Lessons from a minibinder designed against a DsrE family protein

The target is a DsrE family protein from Bacillales, and the sequence shown may be a single domain of it.

Target sequence: MVADKFLIVIQANQQDVGKAVHGLLYGQELYEAGCEVEIVFDGLGTQWPDEFGKPEHPFHALFKQVMKSGIIKGGCQACSGFFEVAEQIENAGIPLIGNEGSGGHIPFGQYVKDGFLPIVL

Starting binder: DNYYDRFAVRMFRLNMDDLRYDADLDADLKEDARRYAEKPYDYFVKNFPGPRAVAKLRALYDDVRDYLQ

Backbone model:
Amino acid sequence: MVADKFLIVIQANQQDVGKAVHGLLYGQELYEAGCEVEIVFDGLGTQWPDEFGKPEHPFHALFKQVMKSGIIKGGCQACSGFFEVAEQIENAGIPLIGNEGSGGHIPFGQYVKDGFLPIVL
Amino acid sequence: DNYYDRFAVRMFRLNMDDLRYDADLDADLKEDARRYAEKPYDYFVKNFPGPRAVAKLRALYDDVRDYLQ
């Protein structure tokens, strides 16, 4: 079986900008290769939309480029509430995702059942 | 140039192109854009201090500053 659907979960904290940036780079590369890609920010990674949204951030333009592809699909609703970044995520143009069936978290199991290969950074 | 030096230059070029584009659309951005260029520049020079990479980063930085006046 050859994977062609990818869920990229960015959990890297602020001390590991390299992992967060590579989540964006891998997602964009897979998308340009014709794969179905969804990038989500989860856990401590819910802080990245606010950081990348700052015009002076070194990876701001990369973030905008990946946003234009439409593959950044959400931030975890429960986690963004916990870290108090929900408004910042929505201000970056990213919806909050989570529902009762997932406890307000990313519906990870459903992604896997839908054929997505998860990559967690 | 190694992979990380080329990556740093590529990312900074993307930032500077974005600032030129945004400044063309919003003349009020020009003063802020000088600040928005400086922080990425300092970041990439600090973390990728190879002389050839620094020279390329500086050239990109100087070009955008001239464009923004």
């Amino acid at each position: 079986m050859v994977a062609d659907k990818f869920l990229i979960v960015i959990q890297a904290n602020q001390q590991d900008v390299g992992k967060a940036v590579h989540g964006l780079l891998y997602g964009q590369e897979l998308y340009e290769a014709g794969c179905e890609v969804e990038i989500v920010f989860d856990g401590l990674g819910t802080q990245w939309p606010d950081e990348f949204g700052k015009p002076e951030h070194p990876f701001h333009a990369l973030f905008k480029q990946v946003m234009k592809s439409g593959i950044i699909k959400g931030g975890c609703q429960a986690c963004s509430g916990f870290f108090e970044v929900a408004e910042q995520i929505e201000n970056a143009g990213i919806p909050l995702i989570g529902n009762e069936g997932s406890g307000g978290h990313i519906p990870f199991g459903q992604y896997v059942k839908d054929g997505f290969l998860p990559i967690v950074l | 140039d190694n992979y990380y030096d080329r990556f740093a230059v590529r990312m900074f070029r993307l930032n500077m192109d974005d600032l030129r584009y945004d400044a063309d659309l919003d003349a009020d951005l020009k003063e802020d854009a000088r600040r928005y260029a400086e922080k990425p520049y300092d970041y990439f020079v600090k973390n990728f201090p190879g002389p050839r990479a620094v020279a390329k980063l500086r050239a990109l930085y100087d070009d955008v500053r001239d464009y923004l006046q």

All structures here are predicted, and every effect on binding is computed from them rather than measured.

The first mutant changes tyrosine 43 to tryptophan in the binder's second helix, where the tyrosine rests against Pro58 and Phe59 of a target loop. This is predicted to render the binder neither more nor less potent. Tryptophan keeps the same partners, so either aromatic side chain seems able to cover this nonpolar patch. The starting design remains the parent, the best design so far and the basis for the next mutant.

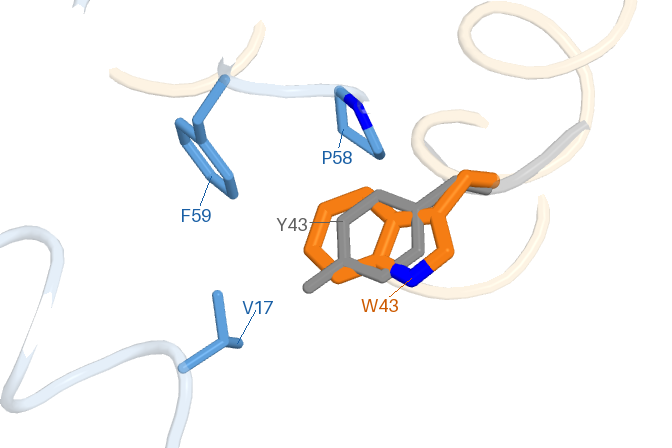
Tyrosine 43 to tryptophan, with the old side chain in gray, the new one in orange and target Val17, Pro58 and Phe59 in blue. Throughout, dashed lines are the polar contacts of just the one model drawn; the text follows the consensus of the predictions, so the two can differ.

In the binder's first helix, Phe7 lies against target Leu25 and Phe59. Changing phenylalanine 7 to valine is expected to lower affinity. Valine makes no lasting contact with the target, probably because it is too short to reach this hydrophobic surface. The parent keeps Phe7.

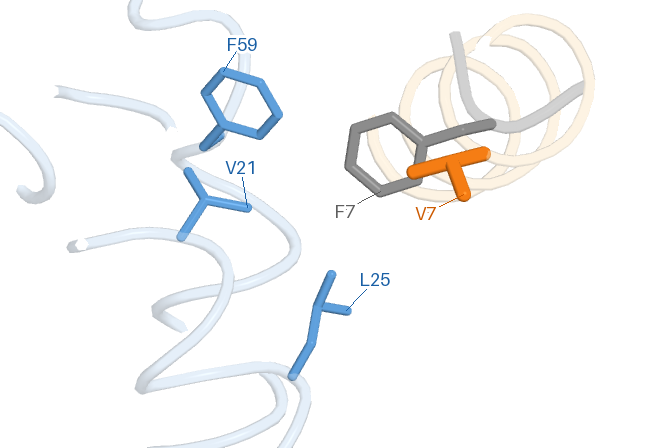
Phenylalanine 7 to valine, with target Val21, Leu25 and Phe59.

The next mutant changes glutamate 31 to aspartate, at a second-helix position with no regular partner on the target. In the prediction, this leaves binding as it is. Aspartate also stays clear of the target, and shortening a side chain there while keeping its charge presumably gives the interface little to respond to. The change is not kept.

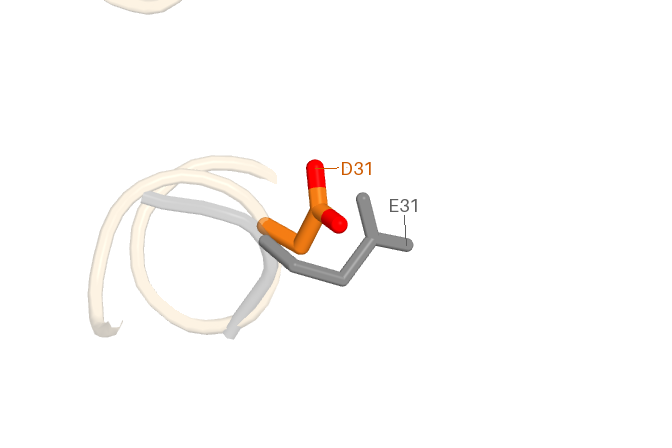
Glutamate 31 to aspartate, with no target residue near enough to draw.

Two second-helix changes now come together, leucine 29 to tyrosine and lysine 39 to isoleucine. Leu29 does not engage the target, while Lys39 leans on target Glu56. The mutant is predicted to be affinity-enhancing. Tyr29 reaches target Pro55, and Ile39 stays against Glu56. Aromatic rings often sit well on proline, and isoleucine can cover the carbon stem of a glutamate, so either change could be responsible. Both are carried into the new parent.

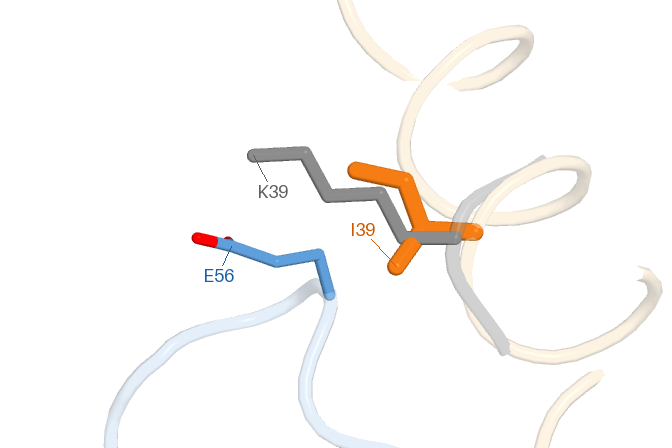
Lysine 39 to isoleucine, beside target Glu56.

Another mutant combines aspartate 18 to glutamate with tyrosine 36 to proline. Asp18, in the first helix, touches target Ala61 and forms a salt bridge with Lys64. Tyr36, in the second, covers target Pro55 and Glu56. Predicted affinity after these changes is reduced. Glu18 pairs with both Lys64 and Lys68 but leaves Ala61, Pro36 touches only Pro55, and binder Tyr29 loses its contact. Proline lacks the backbone NH that a helix relies on, so local distortion may outweigh the added salt bridge, though the two effects cannot be separated. The parent stands.

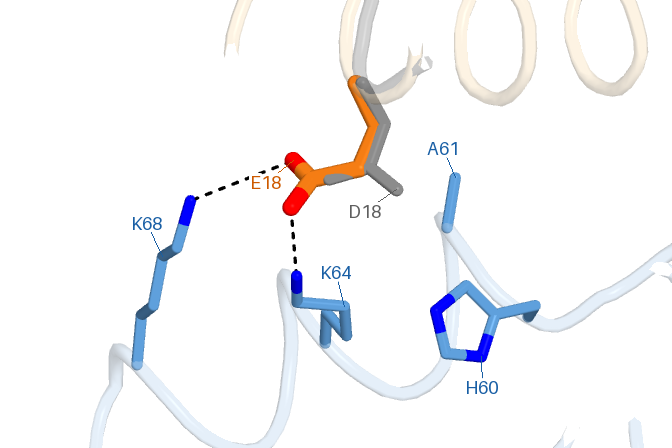
Aspartate 18 to glutamate, with target His60, Ala61, Lys64 and Lys68.

Binder Phe44, in the second helix, also meets target Pro58 and Phe59. When it comes to changing phenylalanine 44 to tyrosine, predicted binding stays about where it was. Tyrosine remains against Pro58 and hydrogen bonds to its backbone, but gives up Phe59, while binder Asn15 gains a bond to the backbone of target His57. The polar gains may simply balance the lost ring contact. Phe44 is retained.

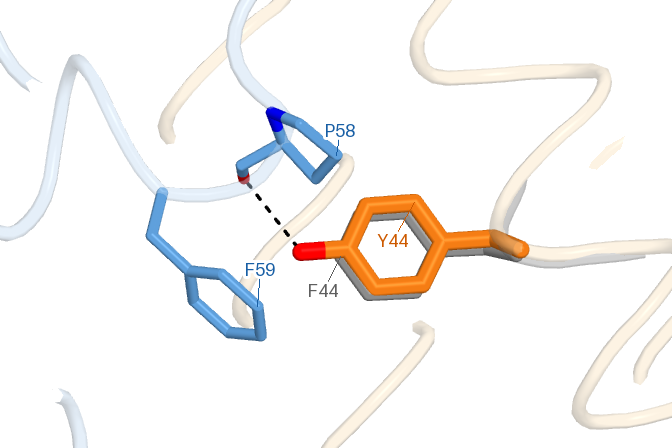
Phenylalanine 44 to tyrosine, next to target Pro58 and Phe59.

Next, asparagine 15 to leucine is paired with arginine 35 to asparagine. From the first helix, Asn15 hydrogen bonds to the backbone of target Pro58 and Ala61, whereas Arg35, in the second, only grazes target Glu56. The pair is predicted to render the binder far less potent. No reliable bound arrangement emerges, so there are no new contacts to read. A leucine side chain cannot form hydrogen bonds, which makes position 15 the likelier cause, although it is not tested alone. Neither change is kept.

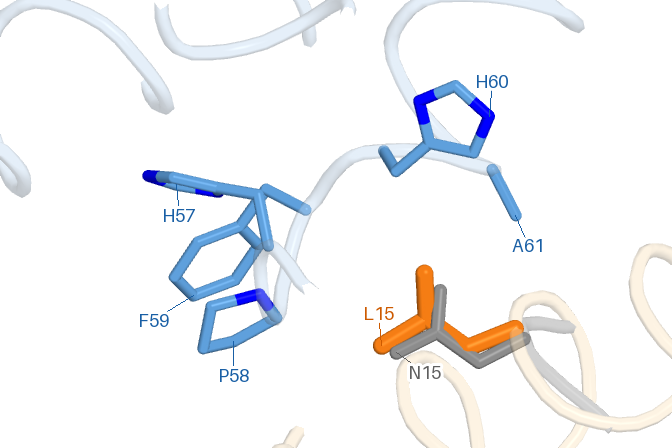
Asparagine 15 to leucine, overlaid on the parent's pose, with target residues His57 through Ala61.

The following mutant changes aspartate 18 to leucine and tyrosine 43 to phenylalanine, altering the binder's salt bridge to target Lys64 and its ring over Pro58 and Phe59. This is expected to leave affinity essentially intact. Leu18 lies against Ala61 and Lys64, Phe43 keeps the tyrosine's partners, and Asn15 gains a bond to the target His57 backbone. The salt bridges to Lys64 from position 18 and from binder Asp22 both disappear. Unless the changes offset each other, those bridges and the tyrosine hydroxyl appear dispensable, perhaps in part because exposed ion pairs compete with water. The parent is unchanged.

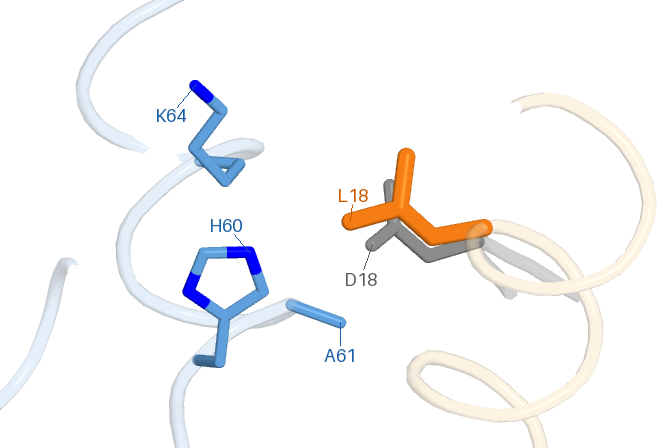
Aspartate 18 to leucine, with target His60, Ala61 and Lys64.

Pro40 sits in the binder's second helix, against target Glu56 and Pro58. Changing proline 40 to isoleucine strengthens binding in the prediction. Isoleucine has the same partners, and Tyr29 actually slips off target Pro55, so the contacts alone do not explain the gain. A larger hydrophobic side chain may fit the loop more closely, or the helix may benefit from losing a proline. This mutant becomes the parent.

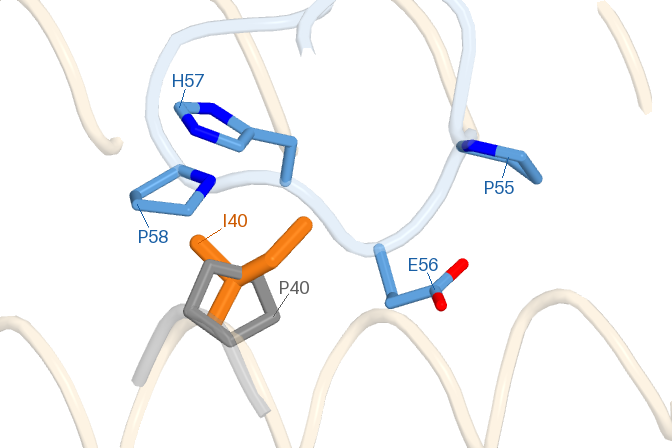
Proline 40 to isoleucine, with target Pro55, Glu56, His57 and Pro58.

We return to the binder's contact with target Leu25 and Phe59, now changing phenylalanine 7 to leucine. This mutant is predicted to be affinity-enhancing. Leucine holds Leu25 and releases Phe59, and binder Tyr3 gains a hydrogen bond to target His22. A plausible reading is that leucine has the reach that valine lacks, while being less bulky than phenylalanine and so letting this end of the helix settle against the target. Leu7 is carried forward.

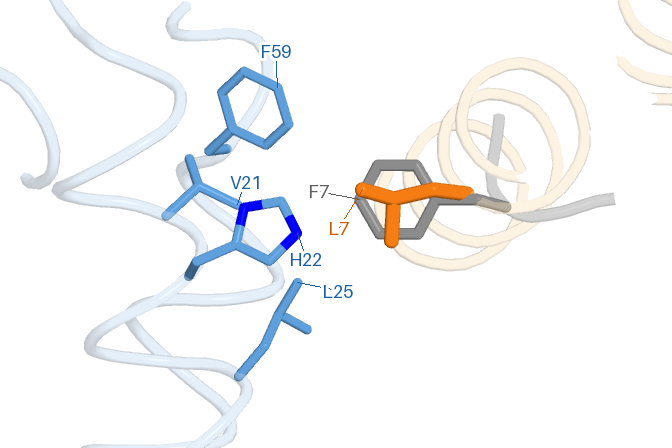
Phenylalanine 7 to leucine, with target Val21, His22, Leu25 and Phe59.

On this parent, asparagine 15 to phenylalanine is combined with tyrosine 36 to asparagine. Asn15 bonds to the target backbone at Pro58 and Ala61, and Tyr36 covers target Pro55 and Glu56. Predicted affinity after the two changes is sharply reduced, and the binder cannot be placed on the target with any certainty. A bulky ring replaces a small hydrogen-bonding group at one site, and the reverse happens at the other. Either mismatch could be to blame, and both changes are dropped.

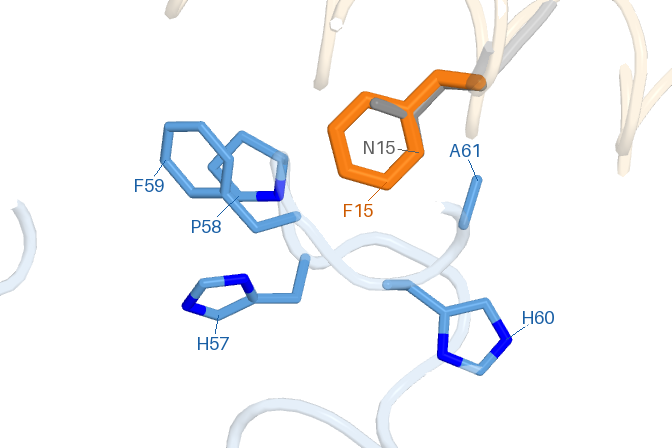
Asparagine 15 to phenylalanine, overlaid on the parent's pose, with target residues His57 through Ala61.

Now consider tyrosine 43 to isoleucine, again at the binder position facing target Pro58 and Phe59. Here predicted binding gets much worse. Ile43 touches only Pro58, and its neighbors suffer too, as Ile40 loses Pro58 and Phe44 loses Phe59. Since tryptophan and phenylalanine both keep the original contacts, the position seems to need a broad aromatic face, beyond mere hydrophobicity. Tyr43 stays.

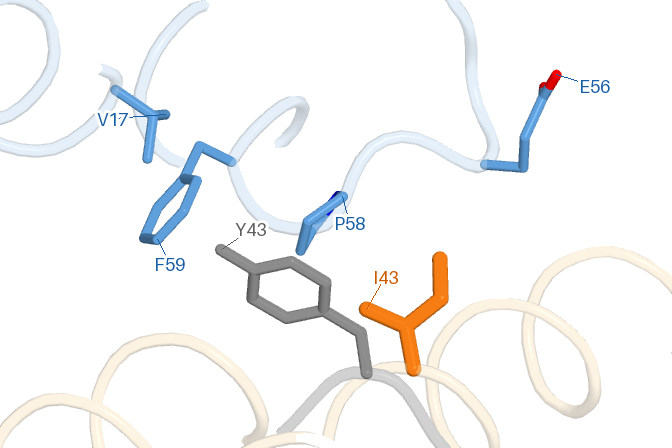
Tyrosine 43 to isoleucine, with target Val17, Glu56, Pro58 and Phe59.

The next pair is leucine 14 to glutamine and tyrosine 36 to leucine. Leu14, in the first helix, nestles against Ala61 and Leu62 of a target helix, while Tyr36 lies over target Pro55 and Glu56. These changes are predicted to render the binder much less potent, and the modelled complex is too uncertain to interpret. A polar amide is probably a poor partner for alanine and leucine, but the lost ring at position 36 may also contribute. The parent is retained.

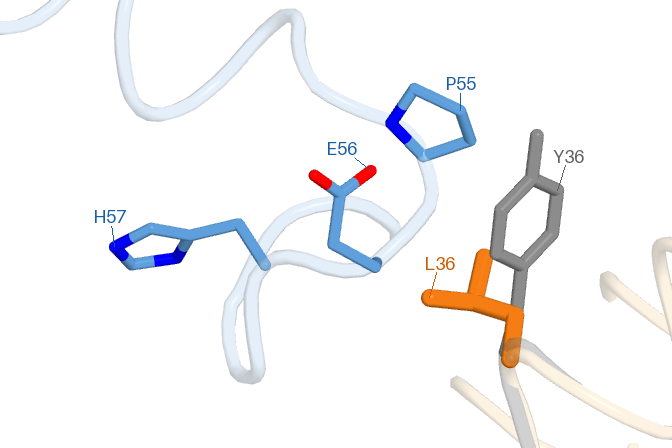
Tyrosine 36 to leucine, overlaid on the parent's pose, with target Pro55, Glu56 and His57.

Tyrosine 36 to leucine appears again, this time with phenylalanine 44 to methionine. Both original rings face the target loop, Tyr36 at Pro55 and Glu56, and Phe44 at Pro58 and Phe59. The combination is expected to lower affinity greatly. Leu36 keeps the tyrosine's partners, but Met44 only brushes Pro58, and binder Tyr43 loses Phe59. This points toward position 44, where a flexible chain may fail to support the aromatic cluster, although Leu36 is not cleared. Neither change survives.

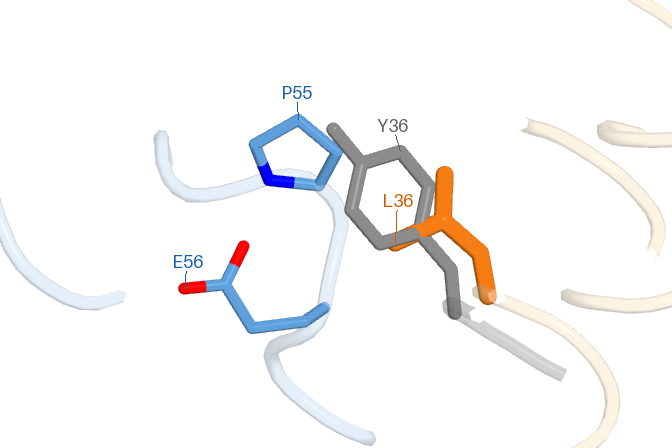
Tyrosine 36 to leucine, beside target Pro55 and Glu56.

Another mutant changes tyrosine 43 to arginine, at the binder's contact with target Pro58 and Phe59. In the prediction, this weakens binding severely. Arginine touches only Pro58. As with isoleucine, binder Ile40 loses Pro58 and Phe44 loses Phe59, and here Asn15 also loses its bond to target Ala61. The recurring pattern suggests that a ring at position 43 helps seat the surrounding residues, a job that a long, charged side chain does poorly. The parent keeps its tyrosine.

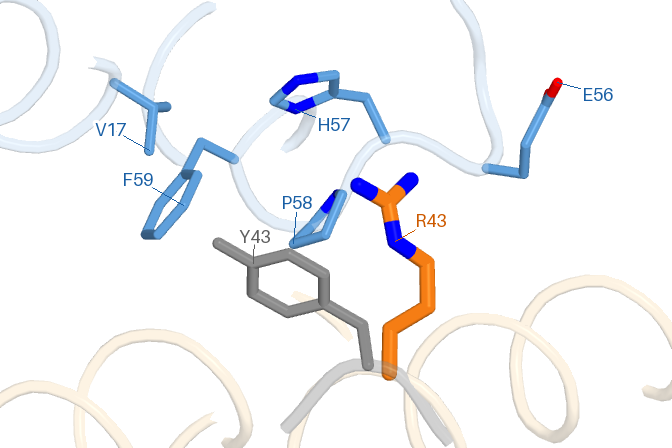
Tyrosine 43 to arginine, with target Val17, Glu56, His57, Pro58 and Phe59.

Asparagine 15 to glutamine is then joined with tyrosine 36 to valine, altering the binder's bonds to the target backbone at Pro58 and Ala61 and its cover over Pro55 and Glu56. The mutant is predicted to be affinity-lowering. Gln15 bonds to the backbone of His57 and Ala61 and touches Pro58, His60 and Ala61, while Val36 reaches only Glu56. Keeping an amide may be why the binder still docks, unlike the mutants with leucine or phenylalanine at position 15. The loss could come from glutamine's extra length or from uncovering Pro55, and the pair is discarded.

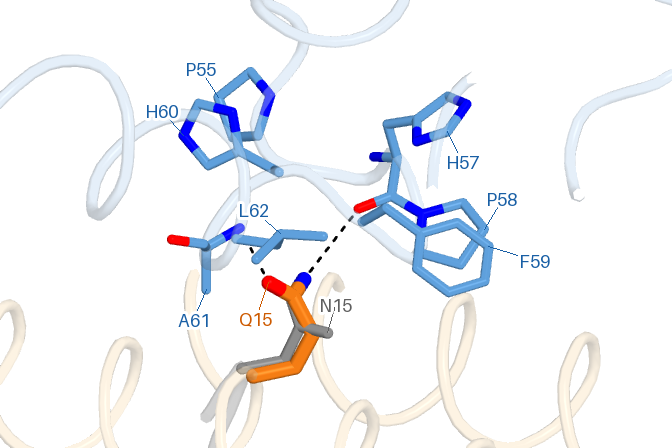
Asparagine 15 to glutamine, with target Pro55 and residues His57 through Leu62.

In the first helix, tyrosine 3 to glutamine accompanies leucine 14 to glutamate. Tyr3 hydrogen bonds to target His22, and Leu14 contacts target Ala61 and Leu62. Predicted affinity after these changes is greatly reduced. Gln3 does not hold the target, and Glu14 merely skims Ala61 and Gln65. Elsewhere in the binder, Leu7 leaves Leu25, Asn15 loses its bond to Ala61, and Phe44 leaves Phe59. Placing a charge against a nonpolar patch is probably costly, though the lost His22 bond may share the blame. The parent stands.

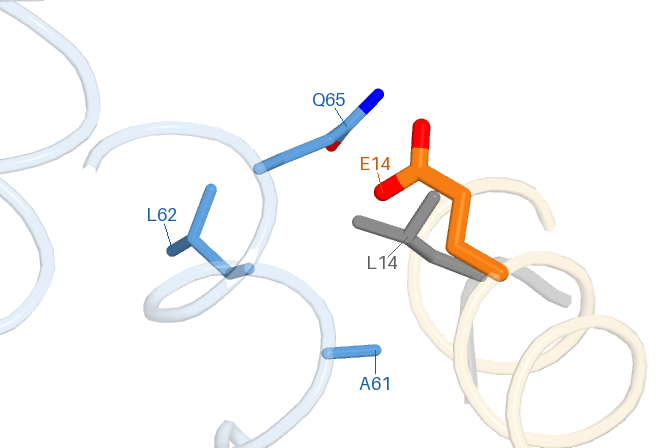
Leucine 14 to glutamate, with target Ala61, Leu62 and Gln65.

Leucine 14 to valine changes only the binder's contact with target Ala61 and Leu62. With this substitution, predicted binding gets worse. Valine touches Ala61 but falls short of Leu62, and the neighboring Asn15 loses its bond to the Ala61 backbone. Together with the glutamine and glutamate mutants, this suggests that position 14 needs both nonpolar character and enough length. Leu14 is kept.

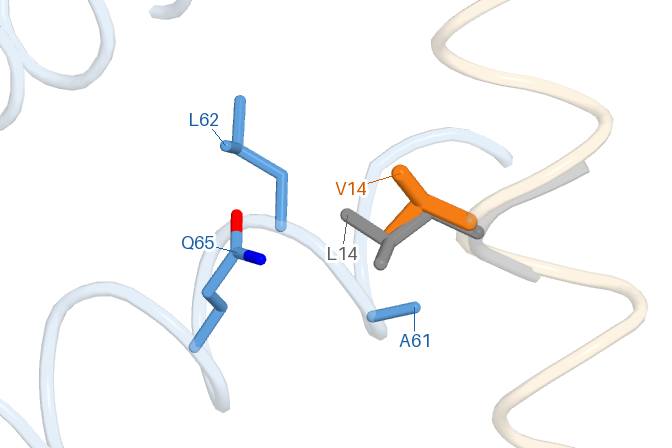
Leucine 14 to valine, with target Ala61, Leu62 and Gln65.

A further mutant changes leucine 7 to phenylalanine and methionine 11 to glutamine. Leu7 touches target Leu25, and Met11, one helical turn along, spans target Leu25, Phe59 and Leu62. The pair is predicted to render the binder less potent. Phe7 regains Phe59, but Gln11 holds only Phe59, and the hydrogen bonds from binder Tyr3 to His22 and from Asn15 to Ala61 vanish. The reversal at position 7 undoes an earlier gain, so glutamine's share is uncertain, though an amide seems ill suited to these hydrophobic partners. The parent is retained.

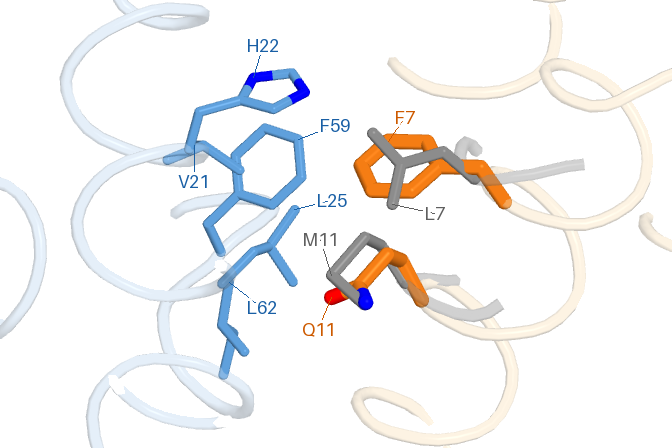
Leucine 7 to phenylalanine and methionine 11 to glutamine, with target Val21, His22, Leu25, Phe59 and Leu62.

The best design overall therefore carries phenylalanine 7 to leucine, leucine 29 to tyrosine, lysine 39 to isoleucine and proline 40 to isoleucine. It is predicted to bind far better than the starting design, with a confidently modelled interface.

Final binder: DNYYDRLAVRMFRLNMDDLRYDADLDADYKEDARRYAEIIYDYFVKNFPGPRAVAKLRALYDDVRDYLQ

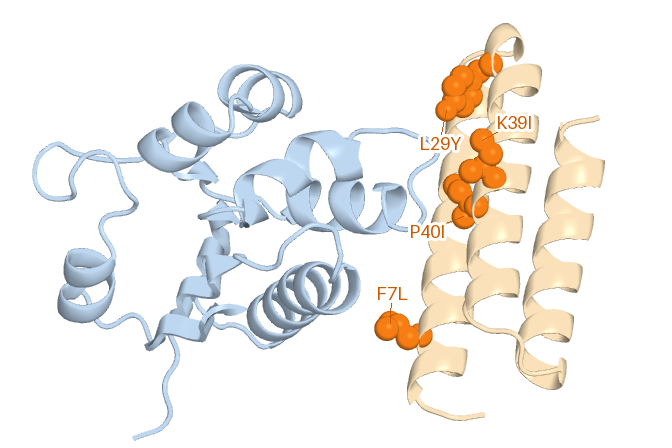
The final complex, with the target in pale blue, the binder in pale orange and the side chains that differ from the start as orange spheres.

The predictions favor a binder that covers the target loop from Pro55 to Phe59 and the nearby helical residues Leu25, Ala61 and Leu62. On the first helix, they favor leucine at position 7 for Leu25, leucine at 14 for Ala61 and Leu62, and probably a long nonpolar side chain such as methionine at 11. Asparagine at 15 supplies hydrogen bonds to the target backbone, and tyrosine at 3 adds one to His22. The acids at 18 and 22 pair with target Lys64 but seem less essential.

On the second helix, the predictions favor aromatic rings at 43 and 44 over target Pro58 and Phe59, and isoleucine at 40 against Glu56 and Pro58. Ile39 and Tyr29 are supported only as a pair, and Tyr29 no longer touches the target. Tyr36 is worth keeping over Pro55 and Glu56, although it, like Asn15, is only ever replaced alongside another residue. The predictions argue against shortening positions 7 or 14 to valine, putting polar or charged groups on the hydrophobic patch, replacing the amide at 15 with a nonpolar side chain, and giving up the rings that face Phe59.